Q: A tyrosine on one strand of the target, a type 12 methyltransferase from Pseudomonas, lies against two helices of an 80-residue minibinder. These are the sequences.

Target: MLSLSDFFVKTDSTCYELGSSTGTLTRQLAQRHFASAKWVGIDVEEAMTRKANELLSVSPQHNVSFITDDILSFPYEKSDLIVAYYTIQFVHPRIRQALFDRIYESLNWGGSFIMFEKVRGPDARFQDILSSLYVDYKRDQGYSADEILAKTRSLKGVLEPFSTMGNIDMLSRAGFRDITSVFKYICFEGFFCIK

Starting binder: GISLSHEELEDGSVKVIIKMKGAKEPLEAIFKNGVFIVEDLEQHPRVMEESGMDLSLSDLEMIALEYLKKVGVKNPFKLN

The two are predicted to dock like this:
Amino acid sequence: MLSLSDFFVKTDSTCYELGSSTGTLTRQLAQRHFASAKWVGIDVEEAMTRKANELLSVSPQHNVSFITDDILSFPYEKSDLIVAYYTIQFVHPRIRQALFDRIYESLNWGGSFIMFEKVRGPDARFQDILSSLYVDYKRDQGYSADEILAKTRSLKGVLEPFSTMGNIDMLSRAGFRDITSVFKYICFEGFFCIK
Amino acid sequence: GISLSHEELEDGSVKVIIKMKGAKEPLEAIFKNGVFIVEDLEQHPRVMEESGMDLSLSDLEMIALEYLKKVGVKNPFKLN
Repeated sequence: MLSLSDFFVKTDSTCYELGSSTGTLTRQLAQRHFASAKWVGIDVEEAMTRKANELLSVSPQHNVSFITDDILSFPYEKSDLIVAYYTIQFVHPRIRQALFDRIYESLNWGGSFIMFEKVRGPDARFQDILSSLYVDYKRDQGYSADEILAKTRSLKGVLEPFSTMGNIDMLSRAGFRDITSVFKYICFEGFFCIK
Repeated sequence: GISLSHEELEDGSVKVIIKMKGAKEPLEAIFKNGVFIVEDLEQHPRVMEESGMDLSLSDLEMIALEYLKKVGVKNPFKLN
């Protein structure tokens, strides 16, 4: 999977990870391409990018940075590679097409979008995603059990994986003509797109 | 169900093997130049599905760091 990045990252490439969290994958990608590319990790949660910057300050890498921002509205530079690693499933379904349109527009011609995603199938479990995401977040914020349950109910409409074909259809509508599955294990799928 | 082991490599990097109960194969990672590297990212979802665990790459990095500290591998961010 990471070797696919070698075909698209070149001298002075700008590359993005969407939903970078604490930057574990972003830093790995930046290390693989430290001589040729600048990597920017974007996450909406300041707590995630703060932790990413703490880790970066302990082990500096000159070609990676982390930004707290909305991945839909961020002012992307034209880029050669954009990566989303189990991130799109947390984007509200209503705005997913707009996000894919934005990703397509932000790529140079011949650039790539690589997306790992949980897809709807027999093993897709809405409750598993909610339990993991909410318990970790709310415990860090000091929320009570009652408050966690109330927030879980309010987020049910946001955390919805799409089918394989649903994802392909949105990527095609964004403008991608070269769309393939490069990994599939049960409900986990990797999509590889070229502009 | 999580069991860790490690191997200090000749180049100063540290290989960490994360064995999870129920998984067919362990997850293998390397700390090199202070960066947590999972060469075969496809191991991640396989190990999570087979073990019934739901750990992010970030969670796995932190678990590996805590393990290395506990067993006396000094500051993995200074490994190169």

What evidence is there about this pair?

A: All structures and binding effects here are computed, and none has been checked by experiment. Each round makes replacements in the template, the best binder so far.

Q: What comes of V38Y, S58T and F77S?

A: Predicted affinity falls sharply, and the binder cannot be placed reliably. In the template, V38's backbone and S58 hydrogen-bond to target Q28 and T22 respectively, while F77 rests on target V58 and S59. Any of these could be disturbed.

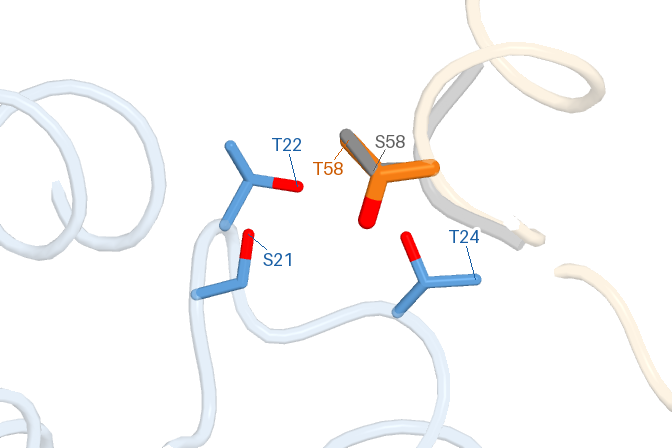
S58T overlaid on the earlier pose near target S21, T22 and T24, with the old side chain gray, the new orange and target residues blue. The close-ups each come from a single predicted structure, whose polar contacts are dashed; only those that persist from model to model count as bonds in the text.

Q: And L41M, P45R and E50M?

A: Predicted binding is weaker. In the binder's first helix, M41 adds contact with target Y85, and R45 hydrogen-bonds to target Y86. Methionine cannot keep E50's hydrogen bond to target Y185, however, which may outweigh those gains.

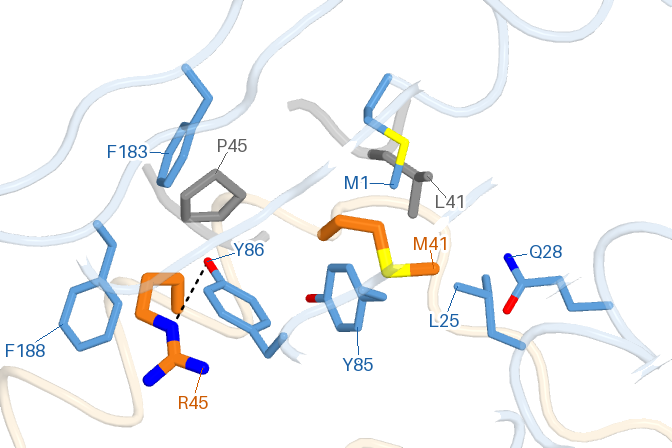
P45R and L41M with target L25, Y85, Y86, F183 and F188.

Q: What about G34N, E61S and F77N?

A: They are predicted to be very harmful. Binder N34 gains a backbone hydrogen bond to target R27, but N77 loses its hold. In the second helix, short, neutral S61 gives up glutamate's salt bridge to target R27 and hydrogen bond to target T24.

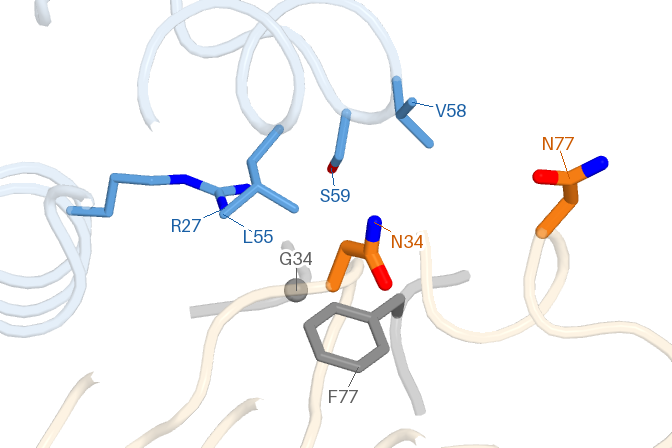
G34N and F77N near target R27, V58 and S59.

Q: How do L41I, E49K and L57H fare?

A: Predicted affinity drops steeply, with no dependable pose. The template's leucines cover target L2, L25, T24 and Y85, and its E49 lies against target Y185, I186 and F188. Altered shape or charge might spoil that fit.

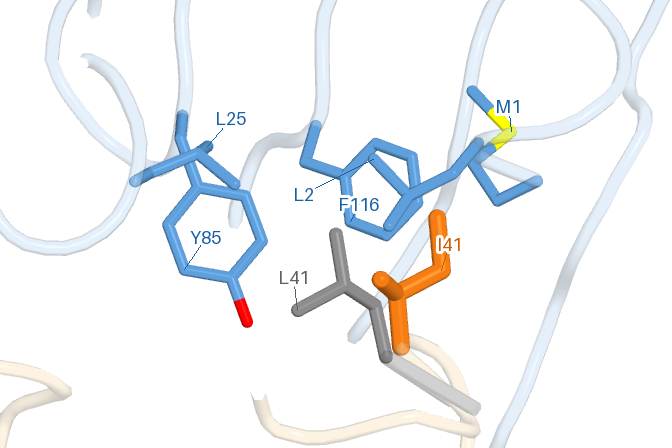
L41I overlaid on the earlier pose near target L2, L25 and Y85.

Q: Take the loop replacements G34A, E39Y and D54Q.

A: They are predicted to diminish binding greatly, leaving the pose uncertain. The original residues graze the target at most, so contacts don't explain this. Glycine may permit a turn that alanine strains.

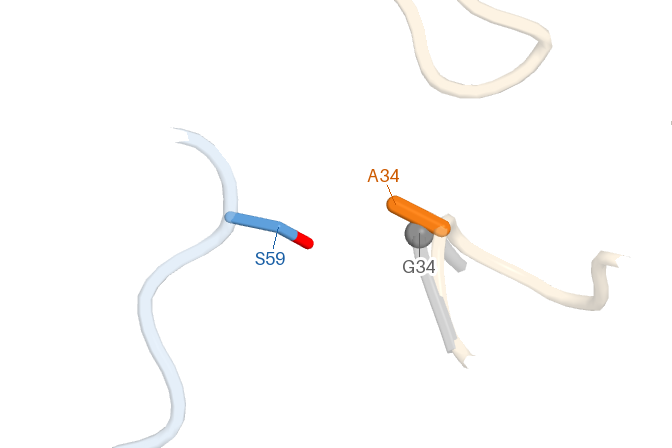
G34A overlaid on the earlier pose beside target S59.

Q: What happens with F36G, L57V and E61R?

A: Predicted binding is much weaker, and no trustworthy arrangement emerges. All three original residues touch target T24. Glycine and valine remove bulk there, while arginine could repel target R27, the glutamate's partner.

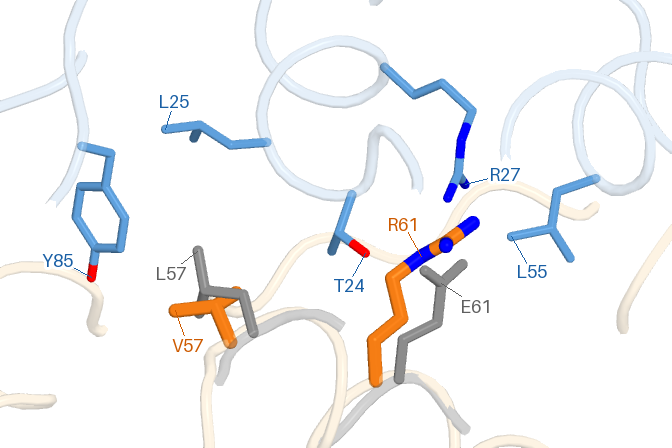
E61R and L57V overlaid on the earlier pose near target T24, R27 and Y85.

Q: And the aromatics H44F, R46F and E61W?

A: Predicted affinity falls a long way, with the placement unresolved. The template's R46 leans on target Y185. Phenylalanine cannot reproduce H44's hydrogen bond to target Y85, nor tryptophan E61's salt bridge, so lost polar pairing may contribute.

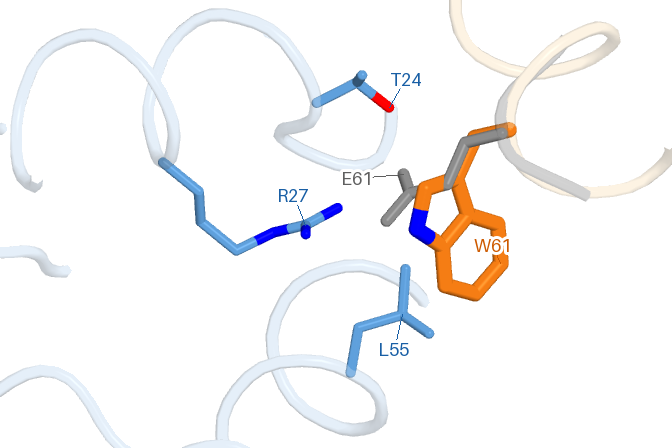
E61W overlaid on the earlier pose near target T24 and R27.

Q: What do N33D, P45A and L57I do?

A: The set is predicted to be strongly harmful, and its pose is unreliable. In the template, N33 only skims the target, P45 meets target F183 and F188, and L57 meets target T24 and Y85. No single replacement can be blamed.

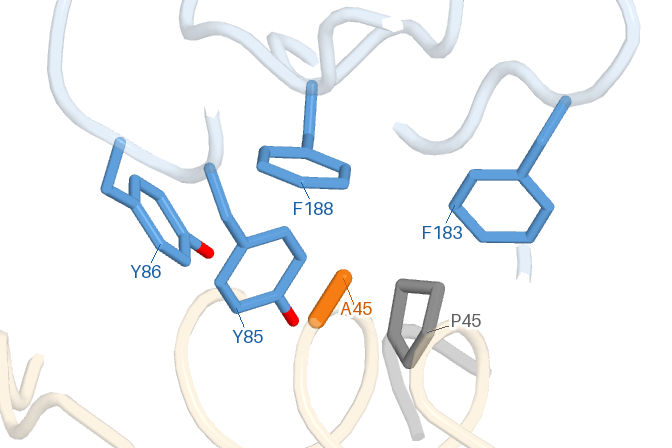
P45A near target Y86, F183 and F188.

Q: How about E39D, M53E and F77Y?

A: Predicted affinity rises, and this becomes the template. Binder D39 remains peripheral, and Y77 keeps contact with target S59. The new E53 brushes target K138, Y143 and K151, where lysines plausibly favor an acid over methionine. The backbones of binder G22 and E50 also gain hydrogen bonds to target Y137.

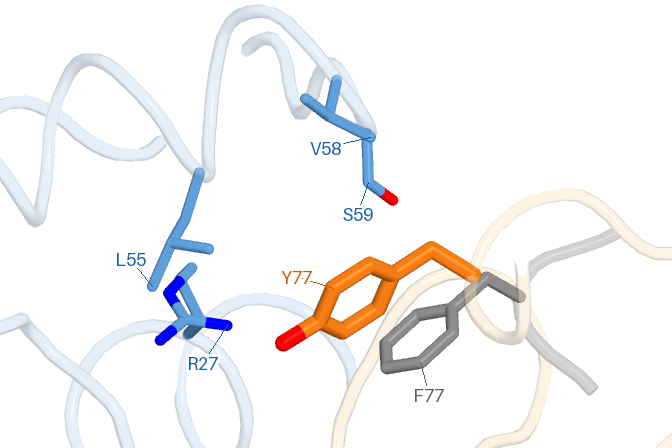
F77Y near target V58 and S59.

Q: What follows from V35F, S58L and Y77S?

A: Predicted binding is far weaker, without a credible pose. Phenylalanine may crowd valine's place among target R27, Q28 and Q31. Leucine cannot hydrogen-bond to target T22 as S58 does, and serine removes the ring beside target S59.

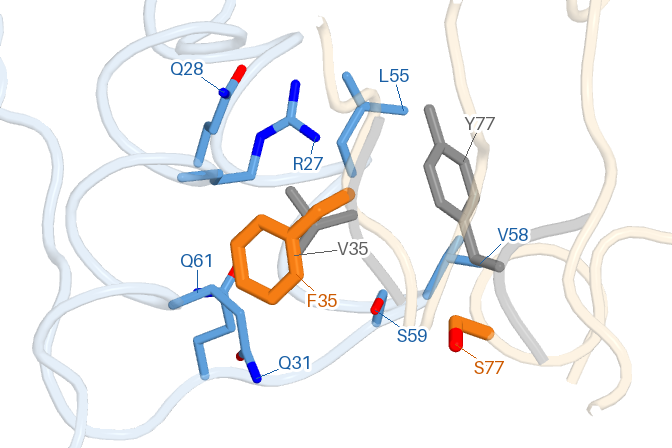
V35F and Y77S overlaid on the earlier pose near target R27, Q28, Q31 and S59.

Q: And H44S, E50D and Y77F?

A: These are predicted to diminish binding severely. The pose shifts, and binder S44 scarcely reaches target Y85, losing histidine's hydrogen bond. Binder D50 still bonds to target Y185, but the backbone bonds to target Y137 disappear. Binder F77 stays against target S59.

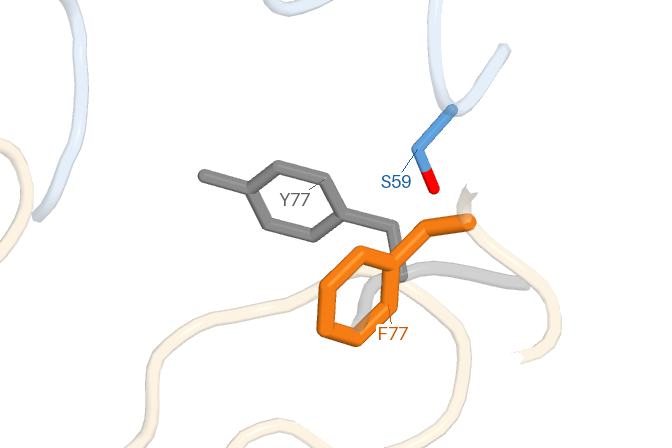
Y77F beside target S59, with the old binder overlaid on the new pose.

Q: What about E49F, D59E and M62L?

A: They are predicted to boost binding and are carried forward. Binder F49 keeps glutamate's contacts with target Y185, I186 and F188 and adds target Y134. A ring plausibly suits this hydrophobic patch better than a charge, though its effect isn't isolated. Binder E59 makes no lasting contact, L62 loosens from target K51 and L55, and D54 gains a salt bridge to target K118.

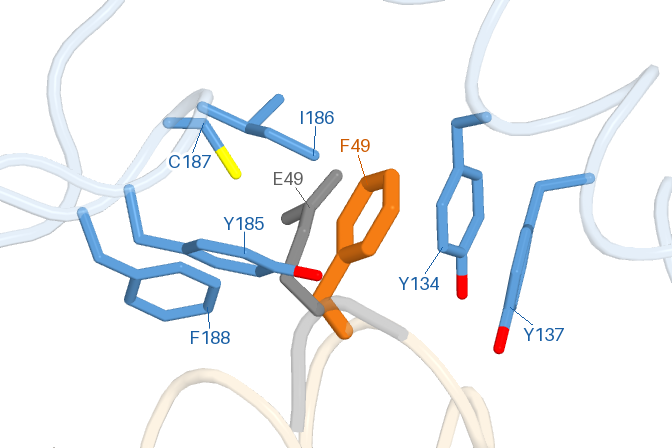
E49F among target Y134, Y185, I186 and F188.

Q: How do I37S, P45A and L79E turn out?

A: Predicted binding is stronger, and the template takes all three. Binder S37 still touches target Q28, A45 still meets target F183 and F188, and E79 stays off the interface. Binder L41 and L57 add contacts with target Y85 and L25 respectively, perhaps through closer seating. P45A's earlier poor showing may therefore reflect its companions or template.

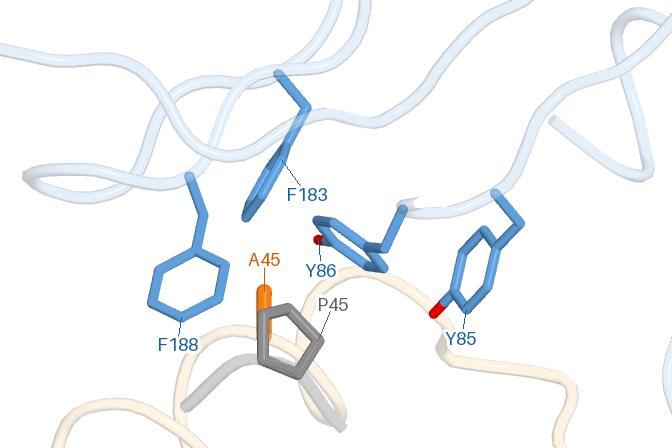
P45A near target Y85, F183 and F188.

Q: Then A23Q, A45Q and R46Y?

A: Predicted affinity falls heavily. Binder Q45 gains hydrogen bonds to target Y85 and Y86, and Y46 stays on target Y185. But Q23 loses alanine's slight contact with target Y137, and binder L41 leaves target Y85. Burying a larger, polar group at 45 may cost more than its bonds repay.

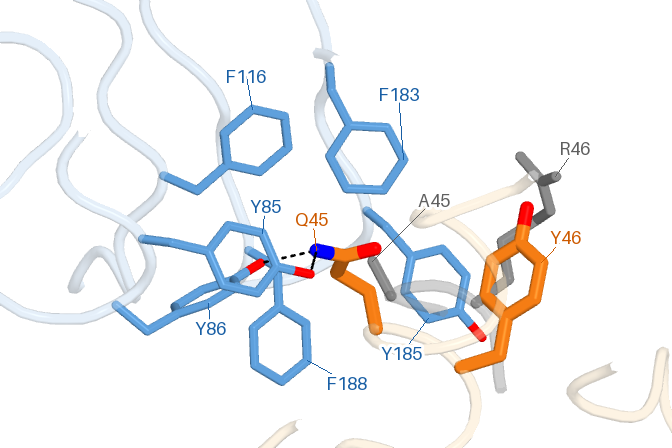
A45Q and R46Y with target Y85, Y86, F183 and Y185.

Q: What of V38W, H44L and A45I?

A: The combination is predicted to be highly harmful, with no convincing pose. Leucine cannot supply H44's bond to target Y85. Extra bulk might also disturb V38's backbone bond to target Q28 or A45's fit against target F183 and F188.

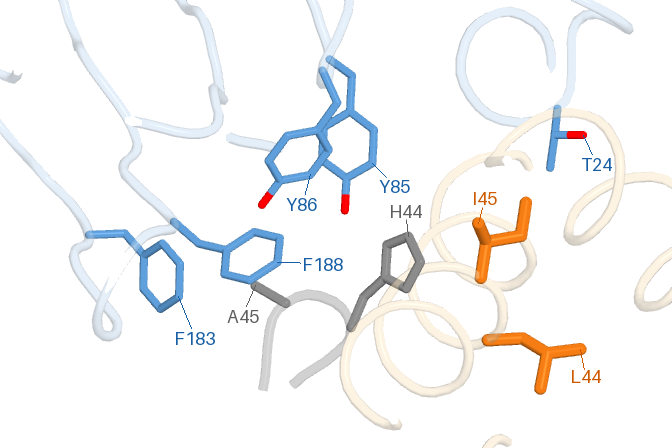
A45I and H44L overlaid on the earlier pose near target Y85, F183 and F188.

Q: And L41Y, S51M and Y77Q?

A: Predicted binding is much weaker. Binder Y41 loses leucine's contact with target L2, M51's backbone bond moves from target Y143 to K138, and Q77 keeps its neighbors. The backbones of binder G34 and V38 lose their bonds to target S59 and Q28 respectively, suggesting a disturbed fit.

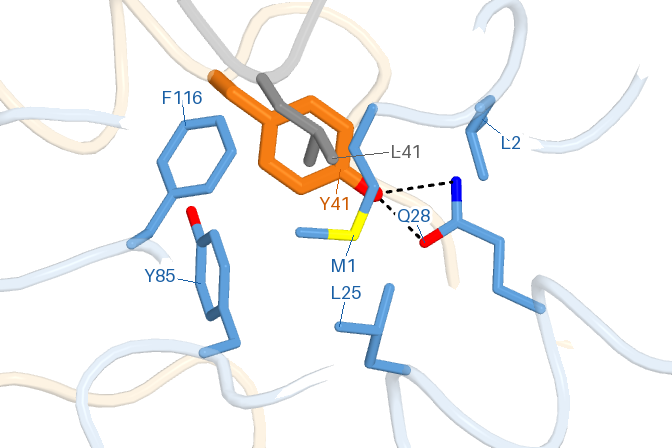
L41Y near target M1, L2, Q28 and Y85.

Q: What does L41Y do alongside G22Y and S37A?

A: Predicted affinity falls. Binder Y22 trades glycine's backbone bond to target Y137 for contact around target Y143, while A37 stays on target Q28. Binder Y41 hydrogen-bonds to that glutamine, but V38's bond to it vanishes again, so the tyrosine may displace that loop.

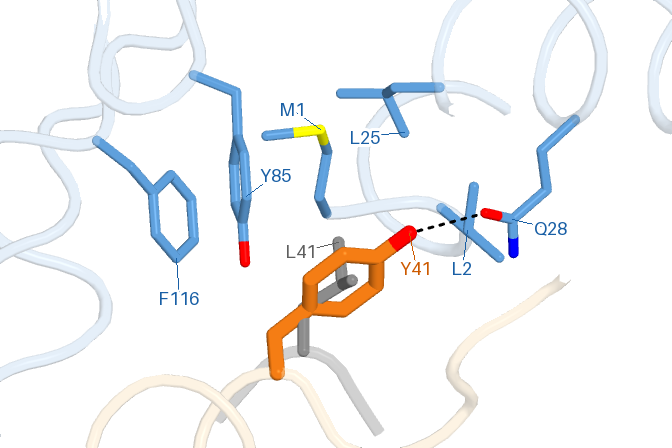
L41Y near target L2, Q28 and Y85.

Q: Which design comes out best?

A: The template from round 13, with a confidently modeled interface and much stronger predicted binding than the start. It carries I37S, E39D, P45A, E49F, M53E, D59E, M62L, F77Y and L79E.

Final binder: GISLSHEELEDGSVKVIIKMKGAKEPLEAIFKNGVFSVDDLEQHARVMFESGEDLSLSELELIALEYLKKVGVKNPYKEN

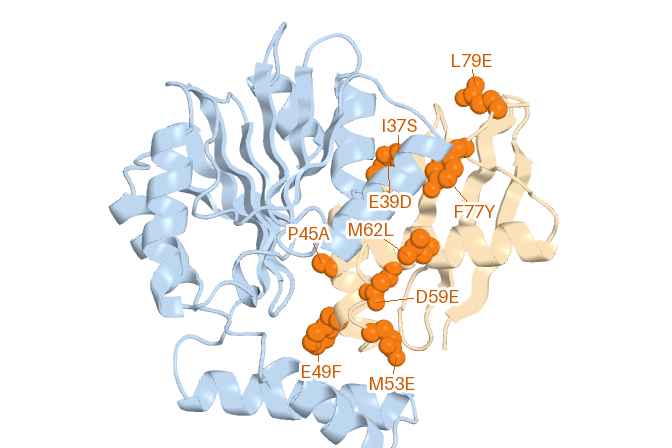
The final complex, with the target pale blue, the binder pale orange and side chains changed from the start as orange spheres.

Q: What does this target want from a binder?

A: The predictions favor a first helix fitted to the target's aromatic surface: binder H44 bonding to target Y85, a small residue at 45 against target F183 and F188, and phenylalanine at 49 among target Y134, Y185, I186 and F188. Leucines at binder positions 41 and 57 also touch target Y85.

Around that, they favor acids at binder positions 53, 54 and 61, paired with target K151, K118 and R27 respectively. Binder E50 bonds to target Y185, and S58 to target S21 and T22. A ring at binder 77 meets target V58 and S59, while the backbones of binder G22, G34 and V38 supply further hydrogen bonds.

They disfavor added bulk at binder positions 35, 38, 41 and 45, and replacing G34, H44, L57, S58 or E61. Since replacements always come in groups, these preferences are inferences, and a new hydrogen bond alone does not assure higher predicted affinity.